# Side-chain choices in a minibinder against a polyketide cyclase/dehydrase

The target was a polyketide cyclase/dehydrase from Lactobacillaceae, possibly one domain of the full protein. Its binding site consisted of a largely hydrophobic helical stretch and the loops beside it.

Target sequence: MDKKLFTNIVMVNAGADEVKRILSNPQRMLQWIPEITTVDQGDNGFIVKRNGAALNQSELIQVETSDNEITYISTEGRLEYRLAFSLRTENEQTVIQEDLYLPDDADRHLPVTLLAPIAKHAFHTNLINLAAVVEMLTSEKG

Starting binder, 70 residues: SEEEEDRKFIKTMVKVVKTLLKYVERRLRREGKRALKSIKESYELFYFLLGGKYKVYIDIKKKEVRVERN

A model of the two together, with the target as the first chain:
Amino acid sequence: MDKKLFTNIVMVNAGADEVKRILSNPQRMLQWIPEITTVDQGDNGFIVKRNGAALNQSELIQVETSDNEITYISTEGRLEYRLAFSLRTENEQTVIQEDLYLPDDADRHLPVTLLAPIAKHAFHTNLINLAAVVEMLTSEKG
Amino acid sequence: SEEEEDRKFIKTMVKVVKTLLKYVERRLRREGKRALKSIKESYELFYFLLGGKYKVYIDIKKKEVRVERN
């Protein structure tokens, strides 16, 4: 039903359990996504707000977790999506694969497929920030 | 290099903008003014994704697109 728009991959110098712990807490997005201004826990998930002329100025994020995957499910915004983070260990480091999925009808109102290369770049930049935050927090705990 | 990655991304941005302009023209021809809100939102998404790191110049009459890094 959903179609994959892009994939990004990053290597993190930290254990998979630490990466999973950080990704499982959407409030940490304040540290790695610069445009997010608030993340508040609501009844059905996390209410995420952005400043400026963001497409999703407000959205609801629900988190699904499994052994090796964390998925953010975004609803109530202008563009609804699923952002899946798949984790695997390589040489004592963690490989994060980030996949963005859109509903089949996402192109009805917005040319999202046409903008995919720009979106891929923006999410990759944030993914690099995530890797840096995880490494910093892991170093602080020692 | 970081400069090489920027040049590749700028080429991609120019191509995307030119394609977006053709998409807008086709939508306006097909749907008229009913498409204007969706077209405006498409440009807003595009500029939002640039994150303030790039400035895009569009000359509609000359059909020219230029992208510069801030």

Binder helix 1 lay against target Pro111, Leu114, Pro117, Ile118 and His121. Helix 2 covered target Leu115, Ile118 and Ala119 and reached loop residues including Leu55 and Arg78.

All structures and binding effects here were computed, and none was measured in a laboratory. Each step made one mutation in the baseline, meaning the best design up to that point.

## Around the target's His109 loop and Leu114

Ser38Gln replaced a helix 2 serine that hydrogen-bonded to the backbone of target His109. Predicted binding was reduced. The variant could not be placed with confidence, but glutamine may have been too long for a spot so near the loop.

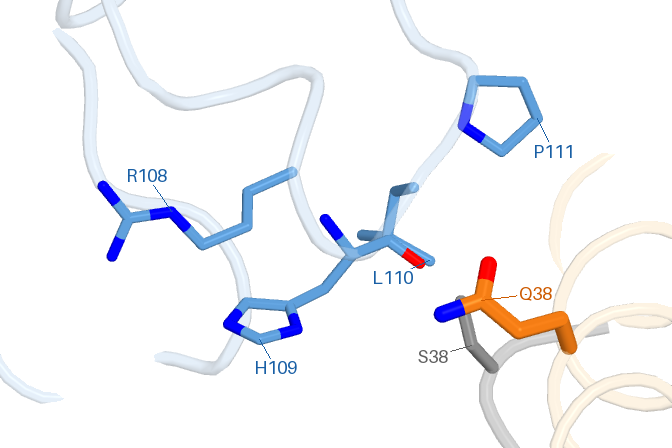
Ser38Gln overlaid on the baseline pose near target Arg108, His109, Leu110 and Pro111, with the old side chain gray, the new one orange and target residues blue. These views use one predicted model apiece and draw its polar contacts as dashes; the text goes by what most predictions agree on, which may be fewer bonds.

On helix 1, Tyr23Leu removed a ring that rested on target Pro111 and Leu114. The variant ranked worse, and its pose was uncertain. Leucine probably could not cover both residues as the broad ring had.

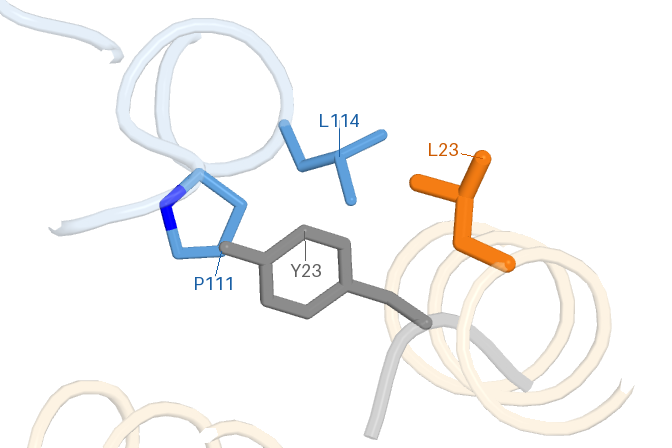
Tyr23Leu beside target Pro111 and Leu114.

Arg27His changed a helix 1 residue that only grazed target His109. Computed binding went down, and no reliable pose emerged. So faint a contact did not explain the loss.

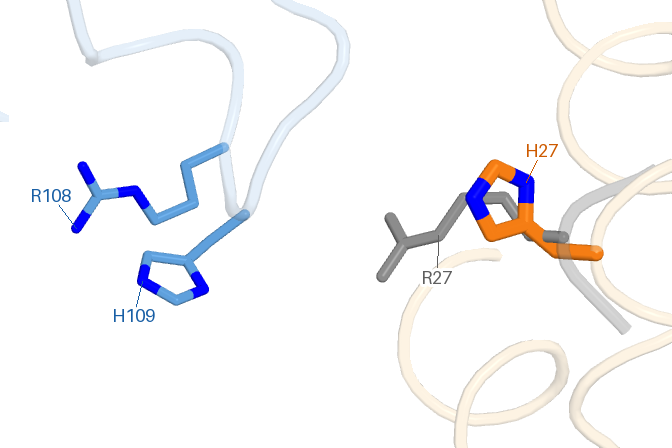
Arg27His superimposed on the baseline pose, with target Arg108 and His109.

Thr19Lys altered a helix 1 contact with target Leu114. Predicted binding was greatly improved, and this variant became the baseline. Lysine touched the same leucine, so the contacts offered no clear cause. Its methylene chain may have covered Leu114 while leaving the charge in water, and lysine generally suits a helix better than threonine.

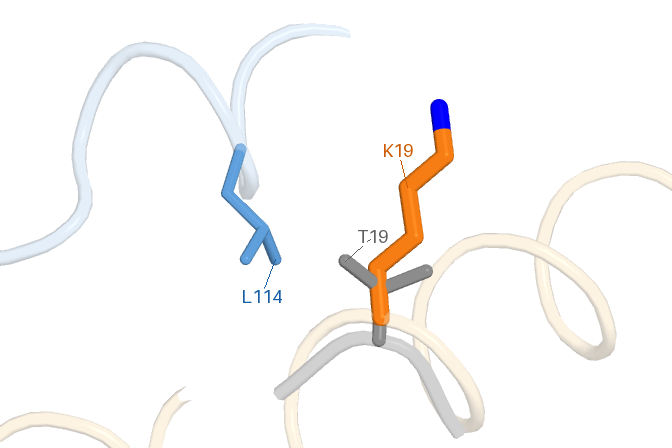
Thr19Lys next to target Leu114.

## Helix 1 along the target's helical stretch

Phe9Tyr added a hydroxyl to a ring lying against target Ile118 and His121. The design was predicted to bind better, and the mutation was kept. Tyrosine retained both partners, while binder Leu20 eased away from target Leu114. The hydroxyl perhaps suited a partly exposed edge, although no new hydrogen bond appeared.

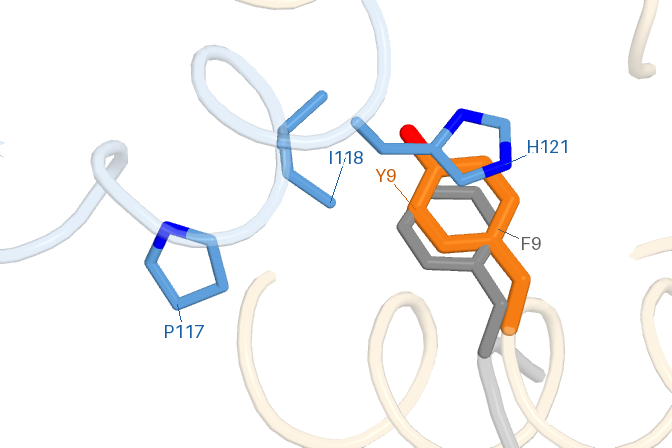
Phe9Tyr with target Pro117, Ile118 and His121.

Leu20Phe enlarged a side chain that now only brushed target Pro111 and Leu114. Computed binding dropped sharply. The ring did pack against both residues, but accommodating it may have strained the fit nearby.

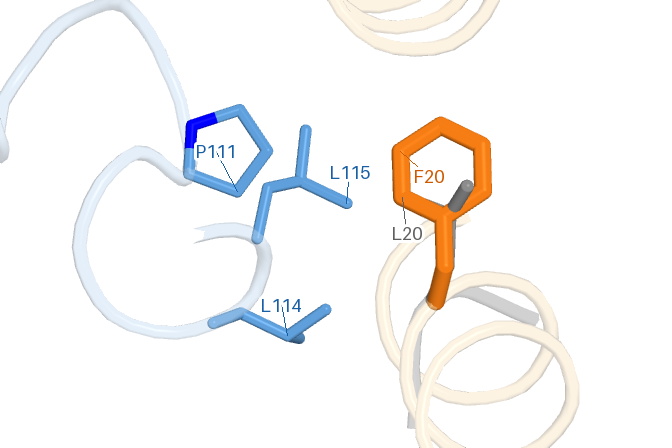
Leu20Phe near target Pro111, Leu114 and Leu115.

The next step, Met13Trp, put an indole where methionine had touched target Ile118. It ranked far worse and gave no trustworthy pose. The large, rigid ring probably lacked room against the target helix.

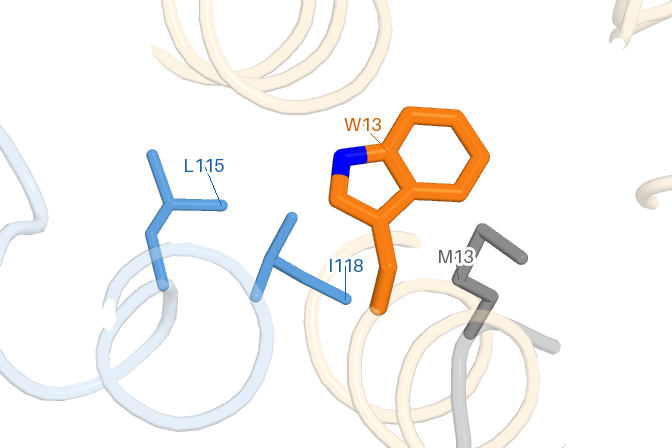
Met13Trp laid over the baseline pose, with target Leu115 and Ile118.

Leu20Glu introduced an acid where leucine skimmed target Pro111 and Leu114. This was expected to reduce affinity greatly. The binder's placement was uncertain, but a carboxylate beside those nonpolar residues would likely have shed water without gaining a polar partner.

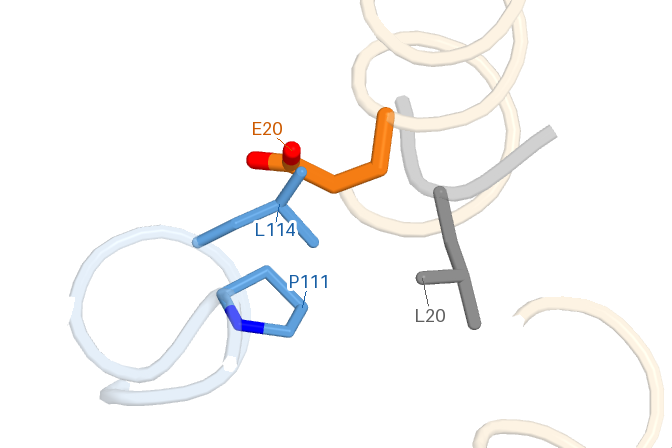
Leu20Glu overlaid on the baseline pose, with target Pro111 and Leu114.

## Helix 2 over the target's Leu55 and Leu115

Leu45His swapped out a leucine nestled against target Leu55 and Leu115. Predicted binding was strongly reduced, with no dependable model of the complex. The polar imidazole was presumably a poor match for two leucines.

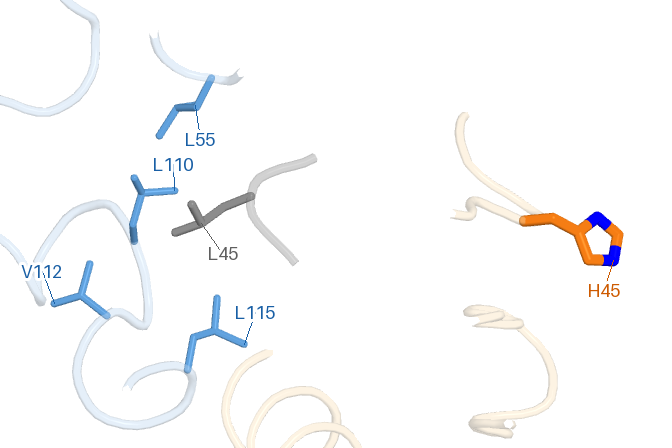
Leu45His placed on the baseline pose among target Leu55, Leu110, Val112 and Leu115.

Leu49Met put an unbranched chain where leucine met target Ile118 and Ala119. The variant was predicted to bind much worse. Methionine kept both contacts and added target Leu115, so lost partners were not the explanation. Its flexible chain may have cost more to hold in place.

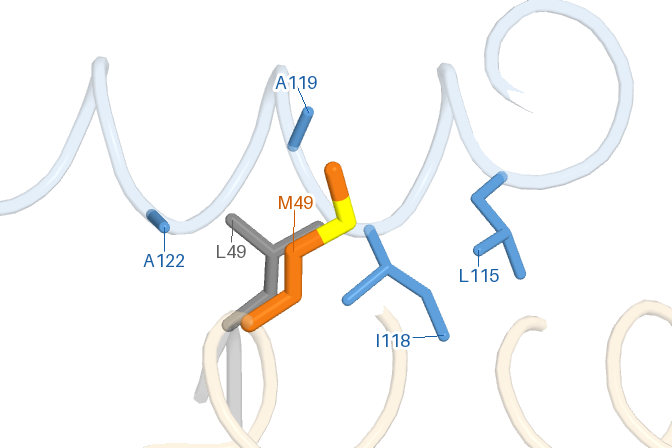
Leu49Met with target Leu115, Ile118, Ala119 and Ala122.

Leu45Arg returned to the leucine contacting target Leu55 and Leu115. Computed binding fell steeply. The binder adopted a different pose, in which Arg45 made a backbone hydrogen bond with target Arg78. The hydrophobic patch probably could not accommodate a charge.

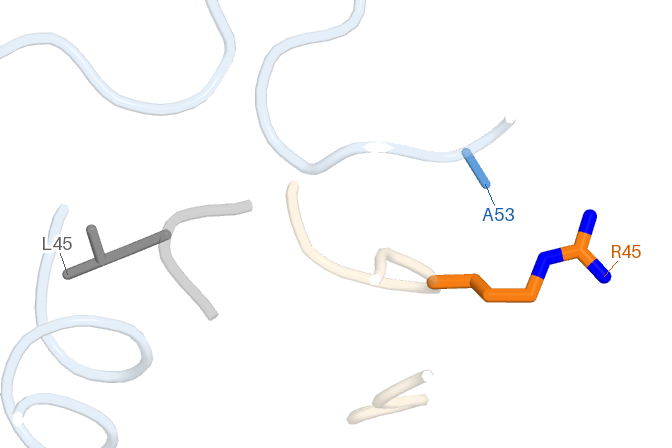
Leu45Arg near target Ala53, with the old binder overlaid on the new pose.

Phe46Ile exchanged the ring on target Leu115 for a smaller, branched side chain. It ranked much worse. Isoleucine reached both target Leu115 and Ile118, but may have filled the space less well or given the binder's own core less support.

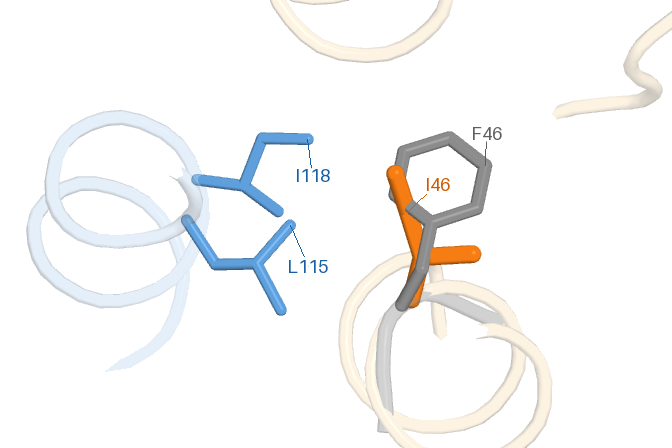
Phe46Ile beside target Leu115 and Ile118.

## Both helices around the target's Ile118 and Leu114

Met13Ile shortened a helix 1 side chain that leaned on target Ile118. The mutation was expected to enhance affinity and joined Lys19 and Tyr9 in the baseline. Ile13 hardly reached Ile118, but binder Leu20 regained its packing on target Leu114. A compact residue may have let the helix settle, which would also fit the tryptophan result.

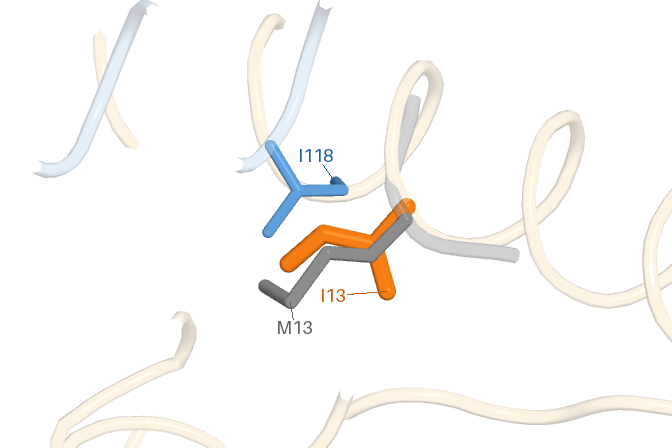
Met13Ile next to target Ile118.

On helix 2, Leu50Phe enlarged a residue in marginal contact with target Ile118. Predicted binding was greatly reduced. The ring packed against Ile118 and binder Val16 gained target Leu115, but binder Leu20 and Phe46 lost target Leu114 and Leu115, respectively. The added bulk apparently displaced more useful contacts.

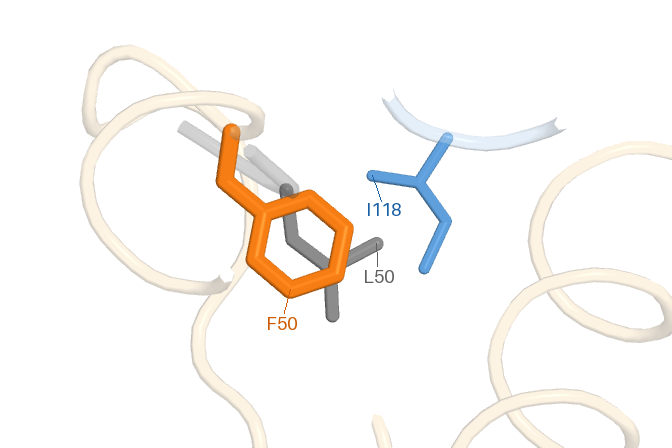
Leu50Phe next to target Ile118.

Val16Leu extended a helix 1 residue seated on target Pro117 and Ile118. Computed binding went down. Leucine kept those partners and added target Leu114 and Leu115, and binder Leu50 gained target Ile118. However, binder Leu20 lost target Leu114, suggesting that the larger residue crowded its neighbor out.

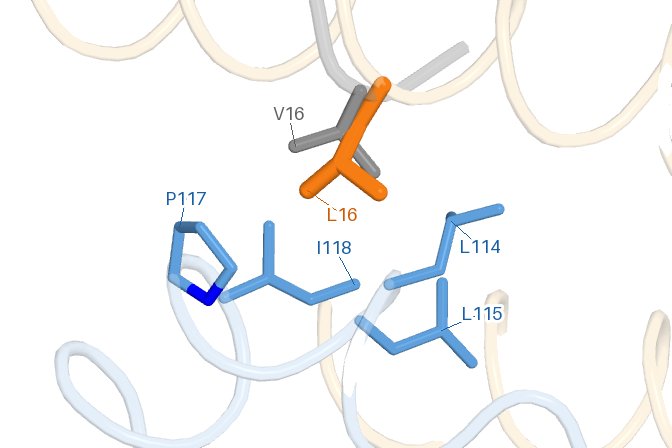
Val16Leu with target Leu114, Leu115, Pro117 and Ile118.

Leu20Phe was then tried in the Ile13 baseline, where the leucine packed against target Leu114. It was predicted to bind worse, by a smaller margin than before. The ring again contacted target Pro111 and Leu114, and binder Leu50 gained target Ile118. In both backgrounds, leucine seemed the better fit despite its shorter reach.

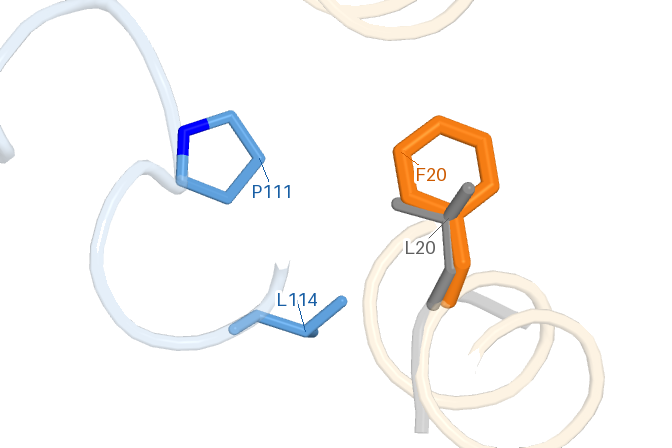
Leu20Phe beside target Pro111 and Leu114.

## Helix 2 and the target's loops

Leu45Lys placed an amine-tipped chain where leucine had bridged target Leu55 and Leu115. The variant ranked far worse. The pose changed, with Lys45 touching target Ala53 and making a backbone hydrogen bond with target Arg78. As with histidine and arginine, the likely problem was polarity on a greasy patch.

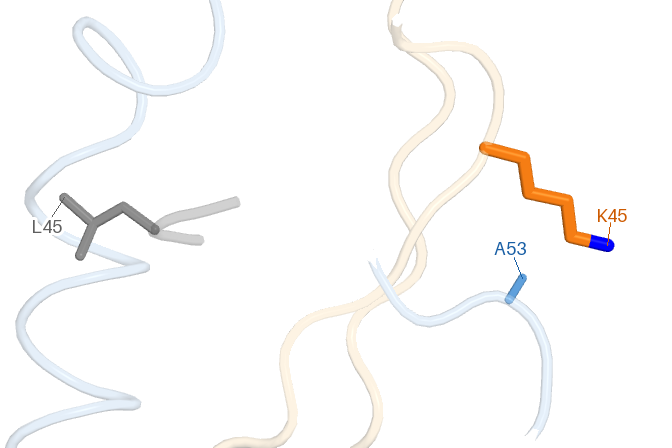
Leu45Lys near target Ala53, with the old binder superimposed on the new pose.

Ser38Thr added a methyl group to a serine that by now only lightly touched target His109 and Leu110. Predicted binding was essentially unchanged, and serine stayed. Threonine made the same faint contacts and was presumably small enough to fit where glutamine had fared worse.

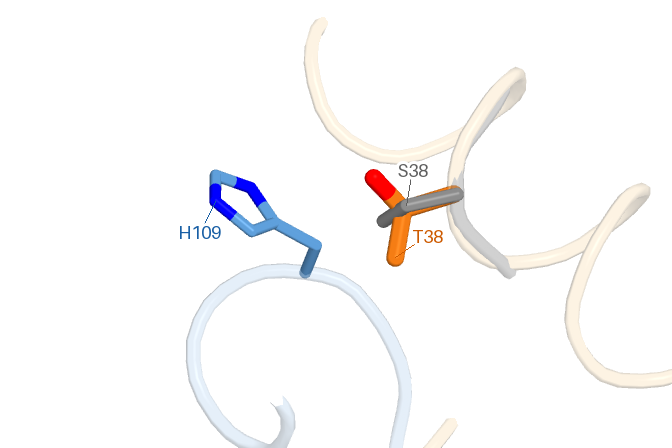
Ser38Thr beside target His109.

## What the target wants from a binder

The best design carried Phe9Tyr, Met13Ile and Thr19Lys. It ranked far better than the start and had a confidently predicted interface.

Final binder: SEEEEDRKYIKTIVKVVKKLLKYVERRLRREGKRALKSIKESYELFYFLLGGKYKVYIDIKKKEVRVERN

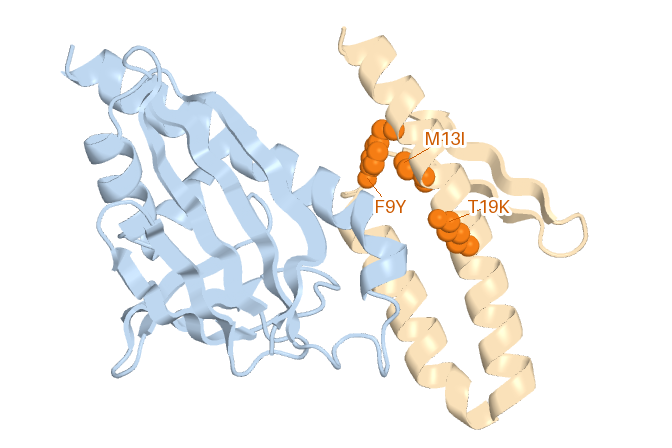
The whole final complex, with the target pale blue, the binder pale orange and side chains that differ from the start shown as orange spheres.

The predictions favored closely sized, mostly nonpolar side chains over the target's helical stretch. On helix 1, that meant tyrosines at 9 and 23, covering target Ile118 and His121 at one end and Pro111 and Leu114 at the other, with compact Ile13, Val16 and Leu20 between them. Lysine was much preferred to threonine at binder position 19.

On helix 2, they favored Leu45 against target Leu55 and Leu115, Phe46 against target Leu115 and Ile118, Leu49 against target Ile118 and Ala119, and a small hydroxyl-bearing residue at 38. The modelled interface also included three binder positions that were never varied: Glu41 in a salt bridge with target Arg78, Ser42 on target Pro111, and Phe48 on target Glu35 and Ala54.

In the binder, the predictions argued against polar or charged residues at 45, an acid at 20, extra bulk at 13, 16, 20 or 50, and histidine in place of Arg27. Even hydrophobic swaps at 46 and 49 were costly. Several variants touched more of the target and still ranked worse, so fit appeared to matter more than added contact.